Student: What is the starting design, and how does it sit on its target?

The target, a PhiE125 gp8 family phage protein: MPLQLVTPPALEPVTLSEARLHLRVDTADDDPLIGALISAARLHAEMLTARQFLPARWRLVLDRFTPMVLLNRSPVVSVVSVRYLDMGGLWQIMPATDYVVESSSEPARITPAFGKIWPPTLPQIGSVEILFDAGYADATKVPDGIKRWMLLRVGSLYQHREEMSVLPAGRIDPLPFVDSLLDPYRVVTLL

The starting minibinder: SFKFTSKEKEEIIEKAFDLALKVIFKMARSKKFSSEQAEIFNKINKRLLEGIEELYLFLQSLN

The two are predicted to dock like this:
């Protein structure tokens, strides 16, 4: 699989305290459930937007370089390394001066630097690895619309917790949920 | 090799979330977790959600 999570985020964009306030819950009794709902809402929104909300490290694994390589987790903070298997089967680390990372638009993309070309790589699965950091710097930098969506999602799920524990198969979103709150933050993935 | 439409990928992911949430709610019905049990509950839920993330990444790789 081309993207691999190397270092997961340490925190969620919405804390238990923030969620309890939104839910008007004043005890810790449901904290394990609420914590799970926060993580589910975060993961769902990250998938819908092609974003990483809080800092994480990812590895992109490719069989070869393409002329322009896309990093499909936004925003990209930095490219940690680009490495490849050479024709002799040895890992080589590309100097940072041999490639350009363009991250002013999303998704970020990597091309060879001016006057450089992608090196030949061993013709096998996984010959190229790009390690990168993505995410907003902290929870205060996560767009408010994303946090509002997460709180609405958690609220909807929590309010229907008894029904959700006994419902048969099918969708478990018991209220219409306005996914359009995420639309401004969706990253279009081009291949 | 598989080929899924964008709609089919979306449906698979939505169903996976629905199933995971139903499992989470069924476990939470016990309502009386010790601190140790709450920790185990949190670890199980983390792994369920990690599985959905892996499924999403797999589906994205099929195009």
């Amino acid at each position: 699989m081309p993207l691999q999570l190397v270092t997961p985020p340490a925190l969620e964009p919405v804390t238990l305290s923030e969620a309890r306030l939104h839910l008007r819950v004043d005890t810790a009794d449901d904290d394990p459930l609420i914590g799970a709902l926060i993580s589910a809402a975060r993961l769902h929104a990250e998938m819908l937007t092609a974003r990483q909300f809080l800092p994480a490290r990812w590895r992109l694994v490719l069989d070869r370089f393409t002329p322009m390589v896309l990093l499909n987790r936004s925003p990209v903070v930095s490219v940690v390394s680009v490495r490849y298997l050479d024709m002799g089967g040895l890992w080589q680390i590309m100097p940072a001066t041999d490639y350009v990372v363009e991250s002013s638009s999303e998704p970020a993309r990597i091309t060879p630097a001016f006057g450089k070309i992608w090196p030949p790589t061993l013709p096998q699965i996984g010959s190229v690895e790009i390690l990168f950091d993505a995410g907003y710097a902290d929870a205060t930098k996560v767009p408010d619309g994303i946090k509002r969506w997460m709180l609405l999602r958690v609220g909807s799920l929590y309010q229907h917790r008894e029904e959700m524990s006994v419902l048969p198969a099918g969708r478990i979103d018991p209220l219409p949920f306005v996914d359009s709150l995420l639309d401004p933050y969706r990253v279009v993935t081009l291949l | 090799s598989f080929k899924f439409t964008s709609k089919e990928k979306e449906e698979i992911i939505e169903k996976a979330f629905d199933l995971a949430l139903k499992v989470i709610f069924k476990m939470a019905r016990s309502k009386k977790f010790s601190s140790e049990q709450a920790e185990i509950f949190n670890k199980i839920n983390k792994r369920l959600l990690e599985g959905i993330e892996e499924l999403y990444l797999f589906l994205q790789s099929l195009n």

Tutor: It lays two helices against the target. On the first, Phe17, Leu21 and Phe25 cover a largely hydrophobic surface, and Glu14 hydrogen-bonds to the target's His44. Phe33, in the connecting loop, rests on the target's Pro32. The second helix runs along target residues Ala36 to Met47 and reaches the target's N-terminus. All structures and outcomes here come from computation, not from laboratory measurement.

Student: Is the first substitution, S30D, predicted to be harmful or helpful?

Tutor: Neither, apparently. This binder loop position has no stable contact as serine or aspartate, so the added charge has no steady partner. The binder's Lys26 loses its contact with the target's Ser165, at no evident cost. Ser30 stays.

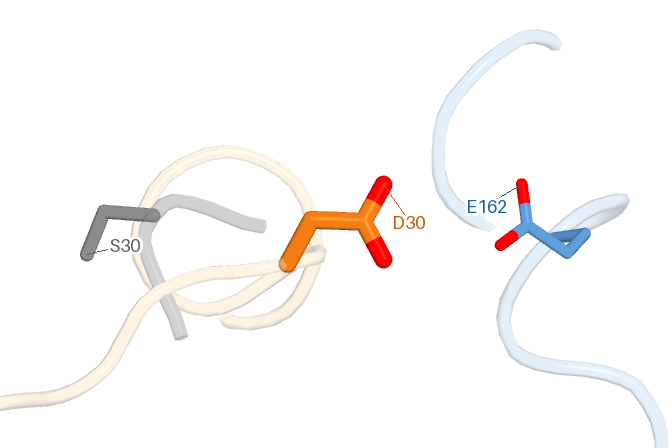
S30D near the target's Glu162, with the old binder overlaid on the new pose, the old side chain gray, the new one orange and target residues blue. Dashes in these pictures mark polar contacts in a single prediction; a bond that most other predictions lack is treated as absent in the text.

Student: How is predicted binding affected by K15M?

Tutor: It isn't, really. Neither lysine nor methionine engages the target from this spot on the first helix, and a greasier side chain presumably offers little with nothing to pack against. Lys15 stays.

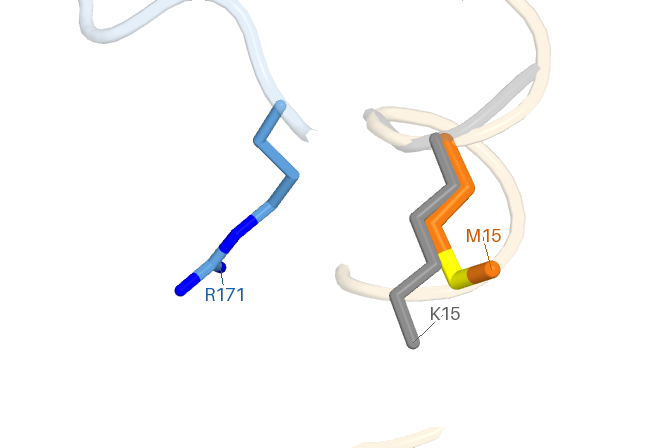
K15M, shown with the target's Arg171.

Student: How does L21I stack up against the running best?

Tutor: Behind it, in the prediction. Both residues touch the target's Leu157, and the binder's Glu53 even adds a contact with Met47, so the contacts don't explain the drop. Isoleucine branches closer to the backbone, which may suit this hydrophobic site or the first helix less well. Leu21 is kept.

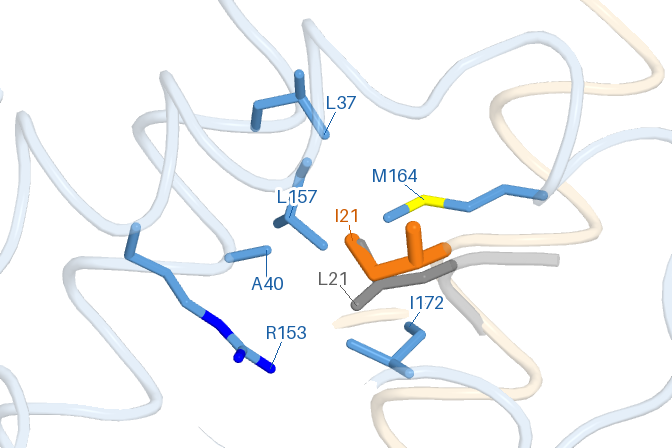
L21I among the target's Leu37, Ala40, Arg153, Leu157, Met164 and Ile172.

Student: Would you estimate that F33M strengthens, weakens or preserves binding?

Tutor: Strengthens, by this estimate. The loop residue still lies on the target's Pro32, while the binder's Ala38 now meets that proline too and its Phe41 reaches the target's Ala36. Replacing a rigid ring with a flexible, nonpolar chain may let the second helix settle closer. This becomes the running best.

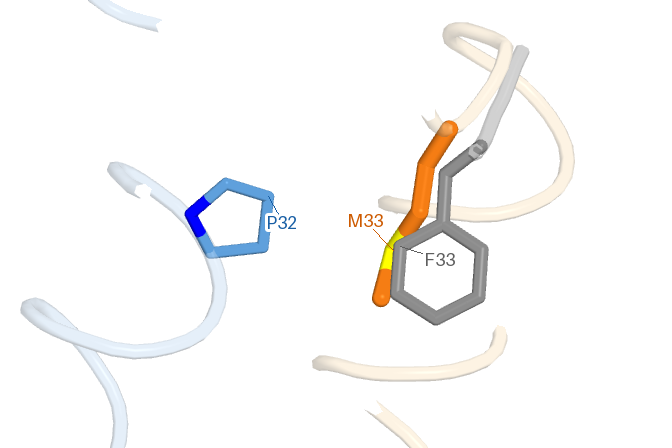
F33M beside the target's Pro32.

Student: Would D18E together with L49V be a step backward?

Tutor: Yes, predicted binding worsens sharply. On the first helix, Asp18 touches the target's Gly170 and Ile172, whereas glutamate holds nothing steadily. On the second, Leu49 spans the target's Ser39, Ala40 and Leu43, but the shorter valine reaches only Leu43. The binder's Phe41 also loses Leu33 and Ala36, although Glu53 and Leu57 pick up contacts farther along. Thinner central packing is a plausible cause, but this trial cannot separate the two substitutions. Both are dropped.

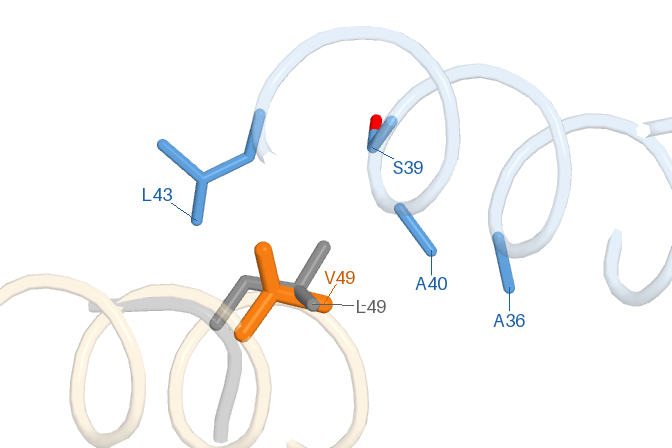
L49V facing the target's Ala36, Ser39, Ala40 and Leu43.

Student: Is K22A a favourable change for binding?

Tutor: Neutral, as modelled. Lys22, on the first helix, hydrogen-bonds to the backbone of the target's Pro168, which alanine's methyl group cannot do. Meanwhile the binder's Ile52 gains a contact with Leu43. The bond seems dispensable, but nothing is won, so Lys22 remains.

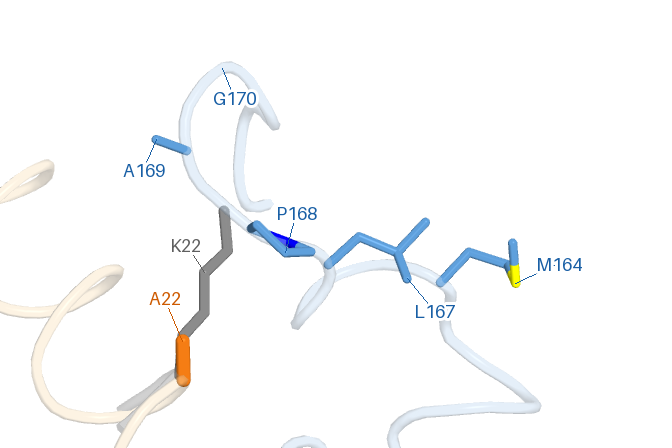
K22A near the target's Met164, Leu167, Pro168, Ala169 and Gly170.

Student: Is F25L with R47A harmful or helpful?

Tutor: Helpful, the prediction says. On the first helix, Leu25 keeps phenylalanine's contacts with the target's Arg161, Met164 and Ser165, but gives up Leu33, Leu37 and Leu157. Binder position 47 makes no lasting contact as arginine or alanine. The contacts therefore don't account for the gain. Leucine might fit with less crowding, or alanine might steady the second helix, but neither is tried alone. Both enter the running best.

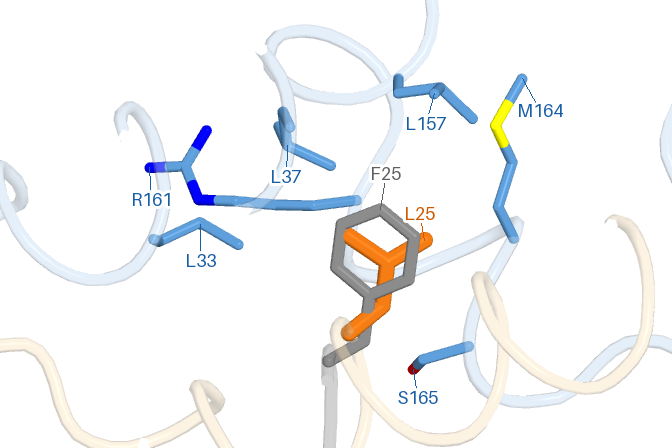
F25L among the target's Leu33, Leu37, Leu157, Arg161, Met164 and Ser165.

Student: What does K43Q do to predicted binding?

Tutor: Very little. This position on the binder's second helix stays clear of the target with either residue, so removing its positive charge breaks no pairing across the interface. Lys43 stays.

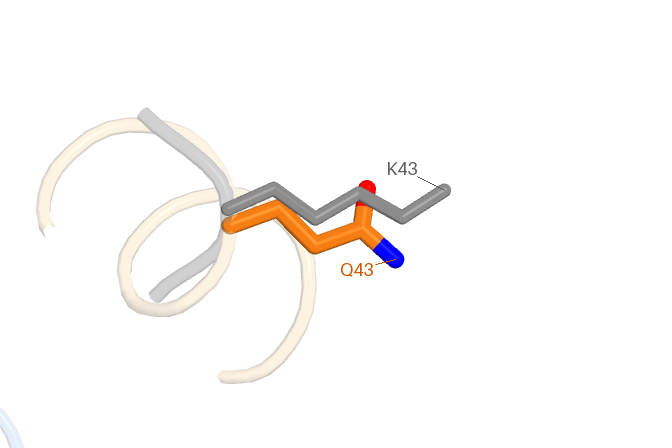
K43Q, with no target residue close enough to draw.

Student: Where does E53N stand against the running best?

Tutor: Roughly level, as computed. Glu53, on the second helix, leans on the target's Leu43, and asparagine touches both Leu43 and Met47. Those nonpolar partners offer no charge to pair with, which may be why losing the acid hardly matters. Glu53 is retained.

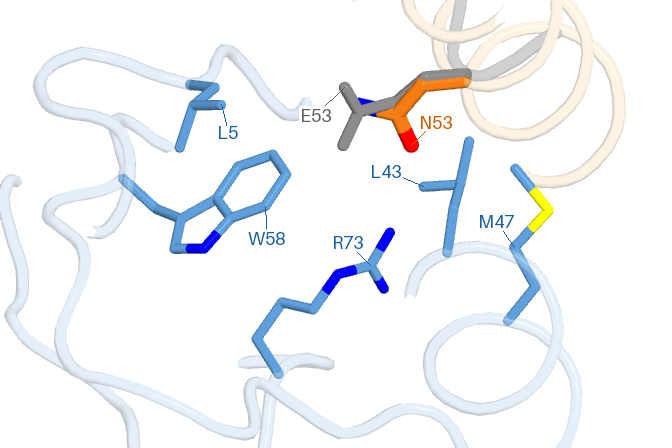
E53N with the target's Leu5, Leu43, Met47, Trp58 and Arg73.

Student: Does L57I strengthen, weaken or preserve binding?

Tutor: Preserves it, by this estimate. Near the end of the second helix, Leu57 nestles against the target's Leu3 and Trp58. Isoleucine only grazes these and their neighbours, while the binder's Glu53 gains Met47. Snug packing at this end appears to be optional. Leu57 stays.

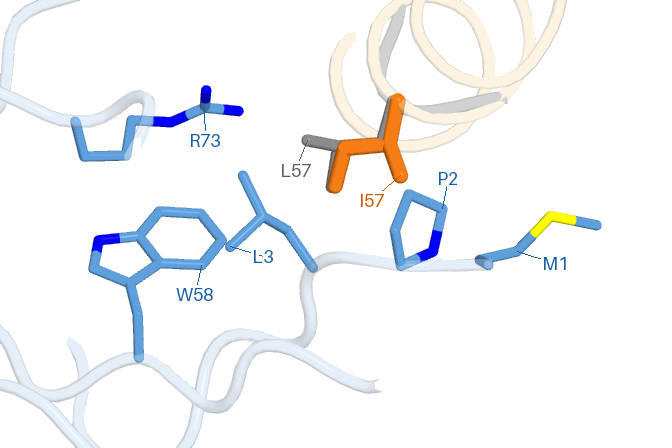
L57I near the target's Met1, Pro2, Leu3, Trp58 and Arg73.

Student: Would E54Q set the binder back?

Tutor: No, the prediction is more like standing still. An amide replaces an acid of similar size on the second helix, and neither keeps hold of the target. Glu54 remains.

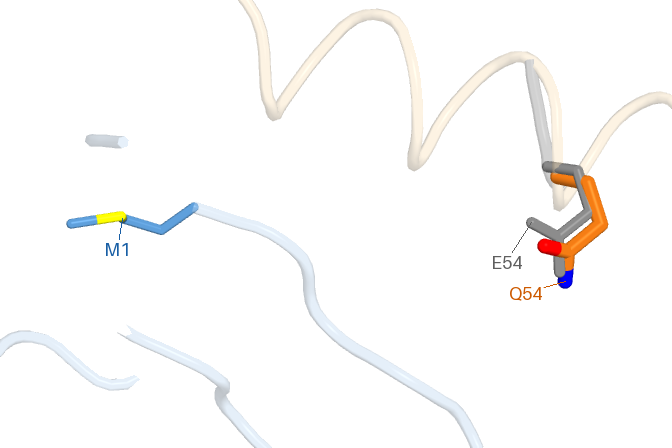
E54Q, shown with the target's Met1.

Student: Is A38E favourable?

Tutor: Neither favourable nor harmful, as predicted. Early in the second helix, glutamate touches the target's Pro32 as alanine does, but the binder's Met33 loses that contact. The longer side chain may simply take over some of methionine's role. Ala38 is kept.

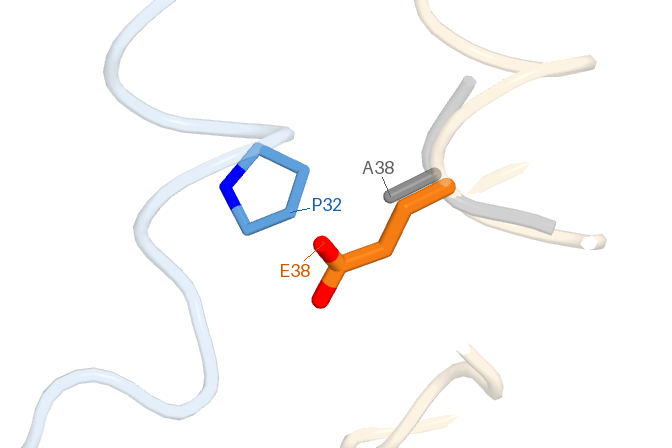
A38E beside the target's Pro32.

Student: Does N45V help or harm?

Tutor: It helps, according to the prediction. Both residues sit on the second helix against the target's Ala36. An alanine side chain offers asparagine's amide no hydrogen bond, so nonpolar valine is probably the better match. The backbone of the binder's Ala28 also gains a hydrogen bond to the target's Arg161. Val45 joins the running best.

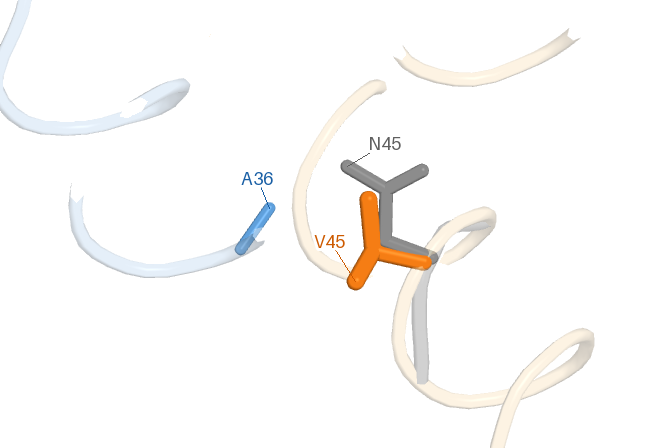
N45V against the target's Ala36.

Student: How is binding affected by L57Q?

Tutor: Hardly at all, in the model. Glutamine gives up leucine's contact with the target's Trp58, but touches Pro2 and Leu3 and hydrogen-bonds to the Leu3 backbone. Elsewhere, the binder's Asp18, Leu21 and Lys22 gain contacts around the target's Pro168 and Ile172, while its Ala28 loses the bond to Arg161 and its Glu53 leaves Leu43. Position 57 seems to tolerate polar and nonpolar residues alike. Leu57 stays.

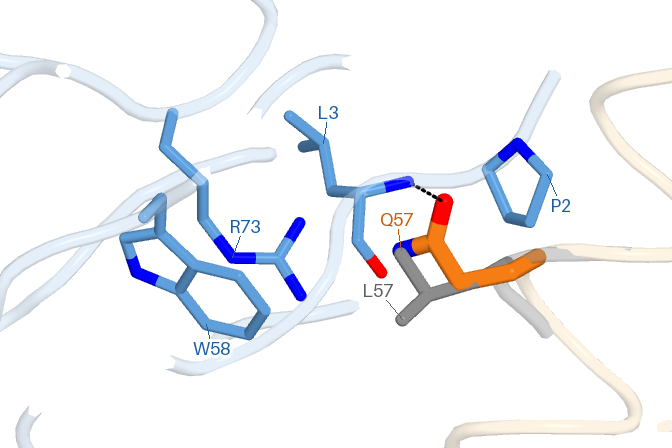
L57Q with the target's Pro2, Leu3, Trp58 and Arg73.

Student: How does D18E with R29K compare with the running best?

Tutor: About even, as computed. Asp18 has no settled contact in the running best, whereas the longer glutamate touches the target's Ala169, Gly170 and Ile172 and hydrogen-bonds to the backbones of Gly170 and Arg171. In the binder's loop, Arg29 just brushes the target's Arg161, and lysine lacks any steady contact. The binder's Lys22 gains bonds to the target backbone and its Leu25 meets Ser165, but the Ala28 bond goes. Neither substitution is kept. Since D18E is tolerated here, L49V is the likelier cause of the earlier large drop, though the surrounding sequence differs.

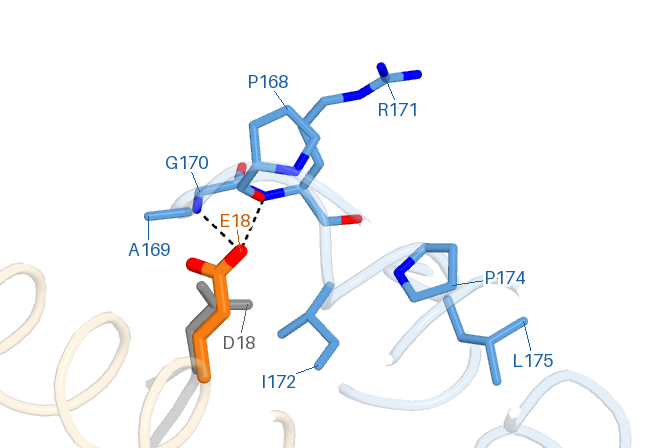
D18E beside target residues Pro168 to Ile172, Pro174 and Leu175.

Student: Which design is best overall?

Tutor: The one carrying F25L, F33M, N45V and R47A. It is predicted to bind far better than the start, and its interface is modelled with confidence.

Its sequence: SFKFTSKEKEEIIEKAFDLALKVILKMARSKKMSSEQAEIFNKIVKALLEGIEELYLFLQSLN

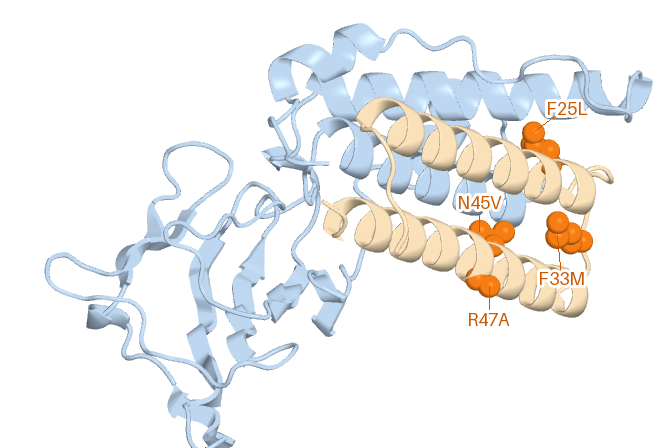
The final complex, with the target pale blue, the binder pale orange and the side chains that differ from the start as orange spheres.

Student: So what does this target want from a binder?

Tutor: The predictions favour nonpolar side chains along the target helix running from Pro32 to Met47. The binder's Met33, Ala38 and Phe41 gather around Pro32, Val45 covers Ala36, and Phe17, Leu49, Ile52 and Tyr56 cover the stretch from Ser39 to Met47. Alongside, Leu21 meets the target's Leu157 and Leu25 its Arg161. Polar links complete the interface: the binder's Glu14 to His44, its Lys32 to Asp29, and its Ala28 backbone to Arg161. Several of these positions, including Phe17 and Phe41, are never varied, so their importance is inferred from the structure.

The clearest predicted preferences are flexible methionine over phenylalanine at binder position 33, nonpolar valine over asparagine at 45, and leucine over isoleucine at 21. Leu25 is favoured as a pair with Ala47. Avoid isoleucine at 21 and, less certainly, shortening Leu49. Expect little from changing charges away from the interface or adding hydrogen bonds at its edges.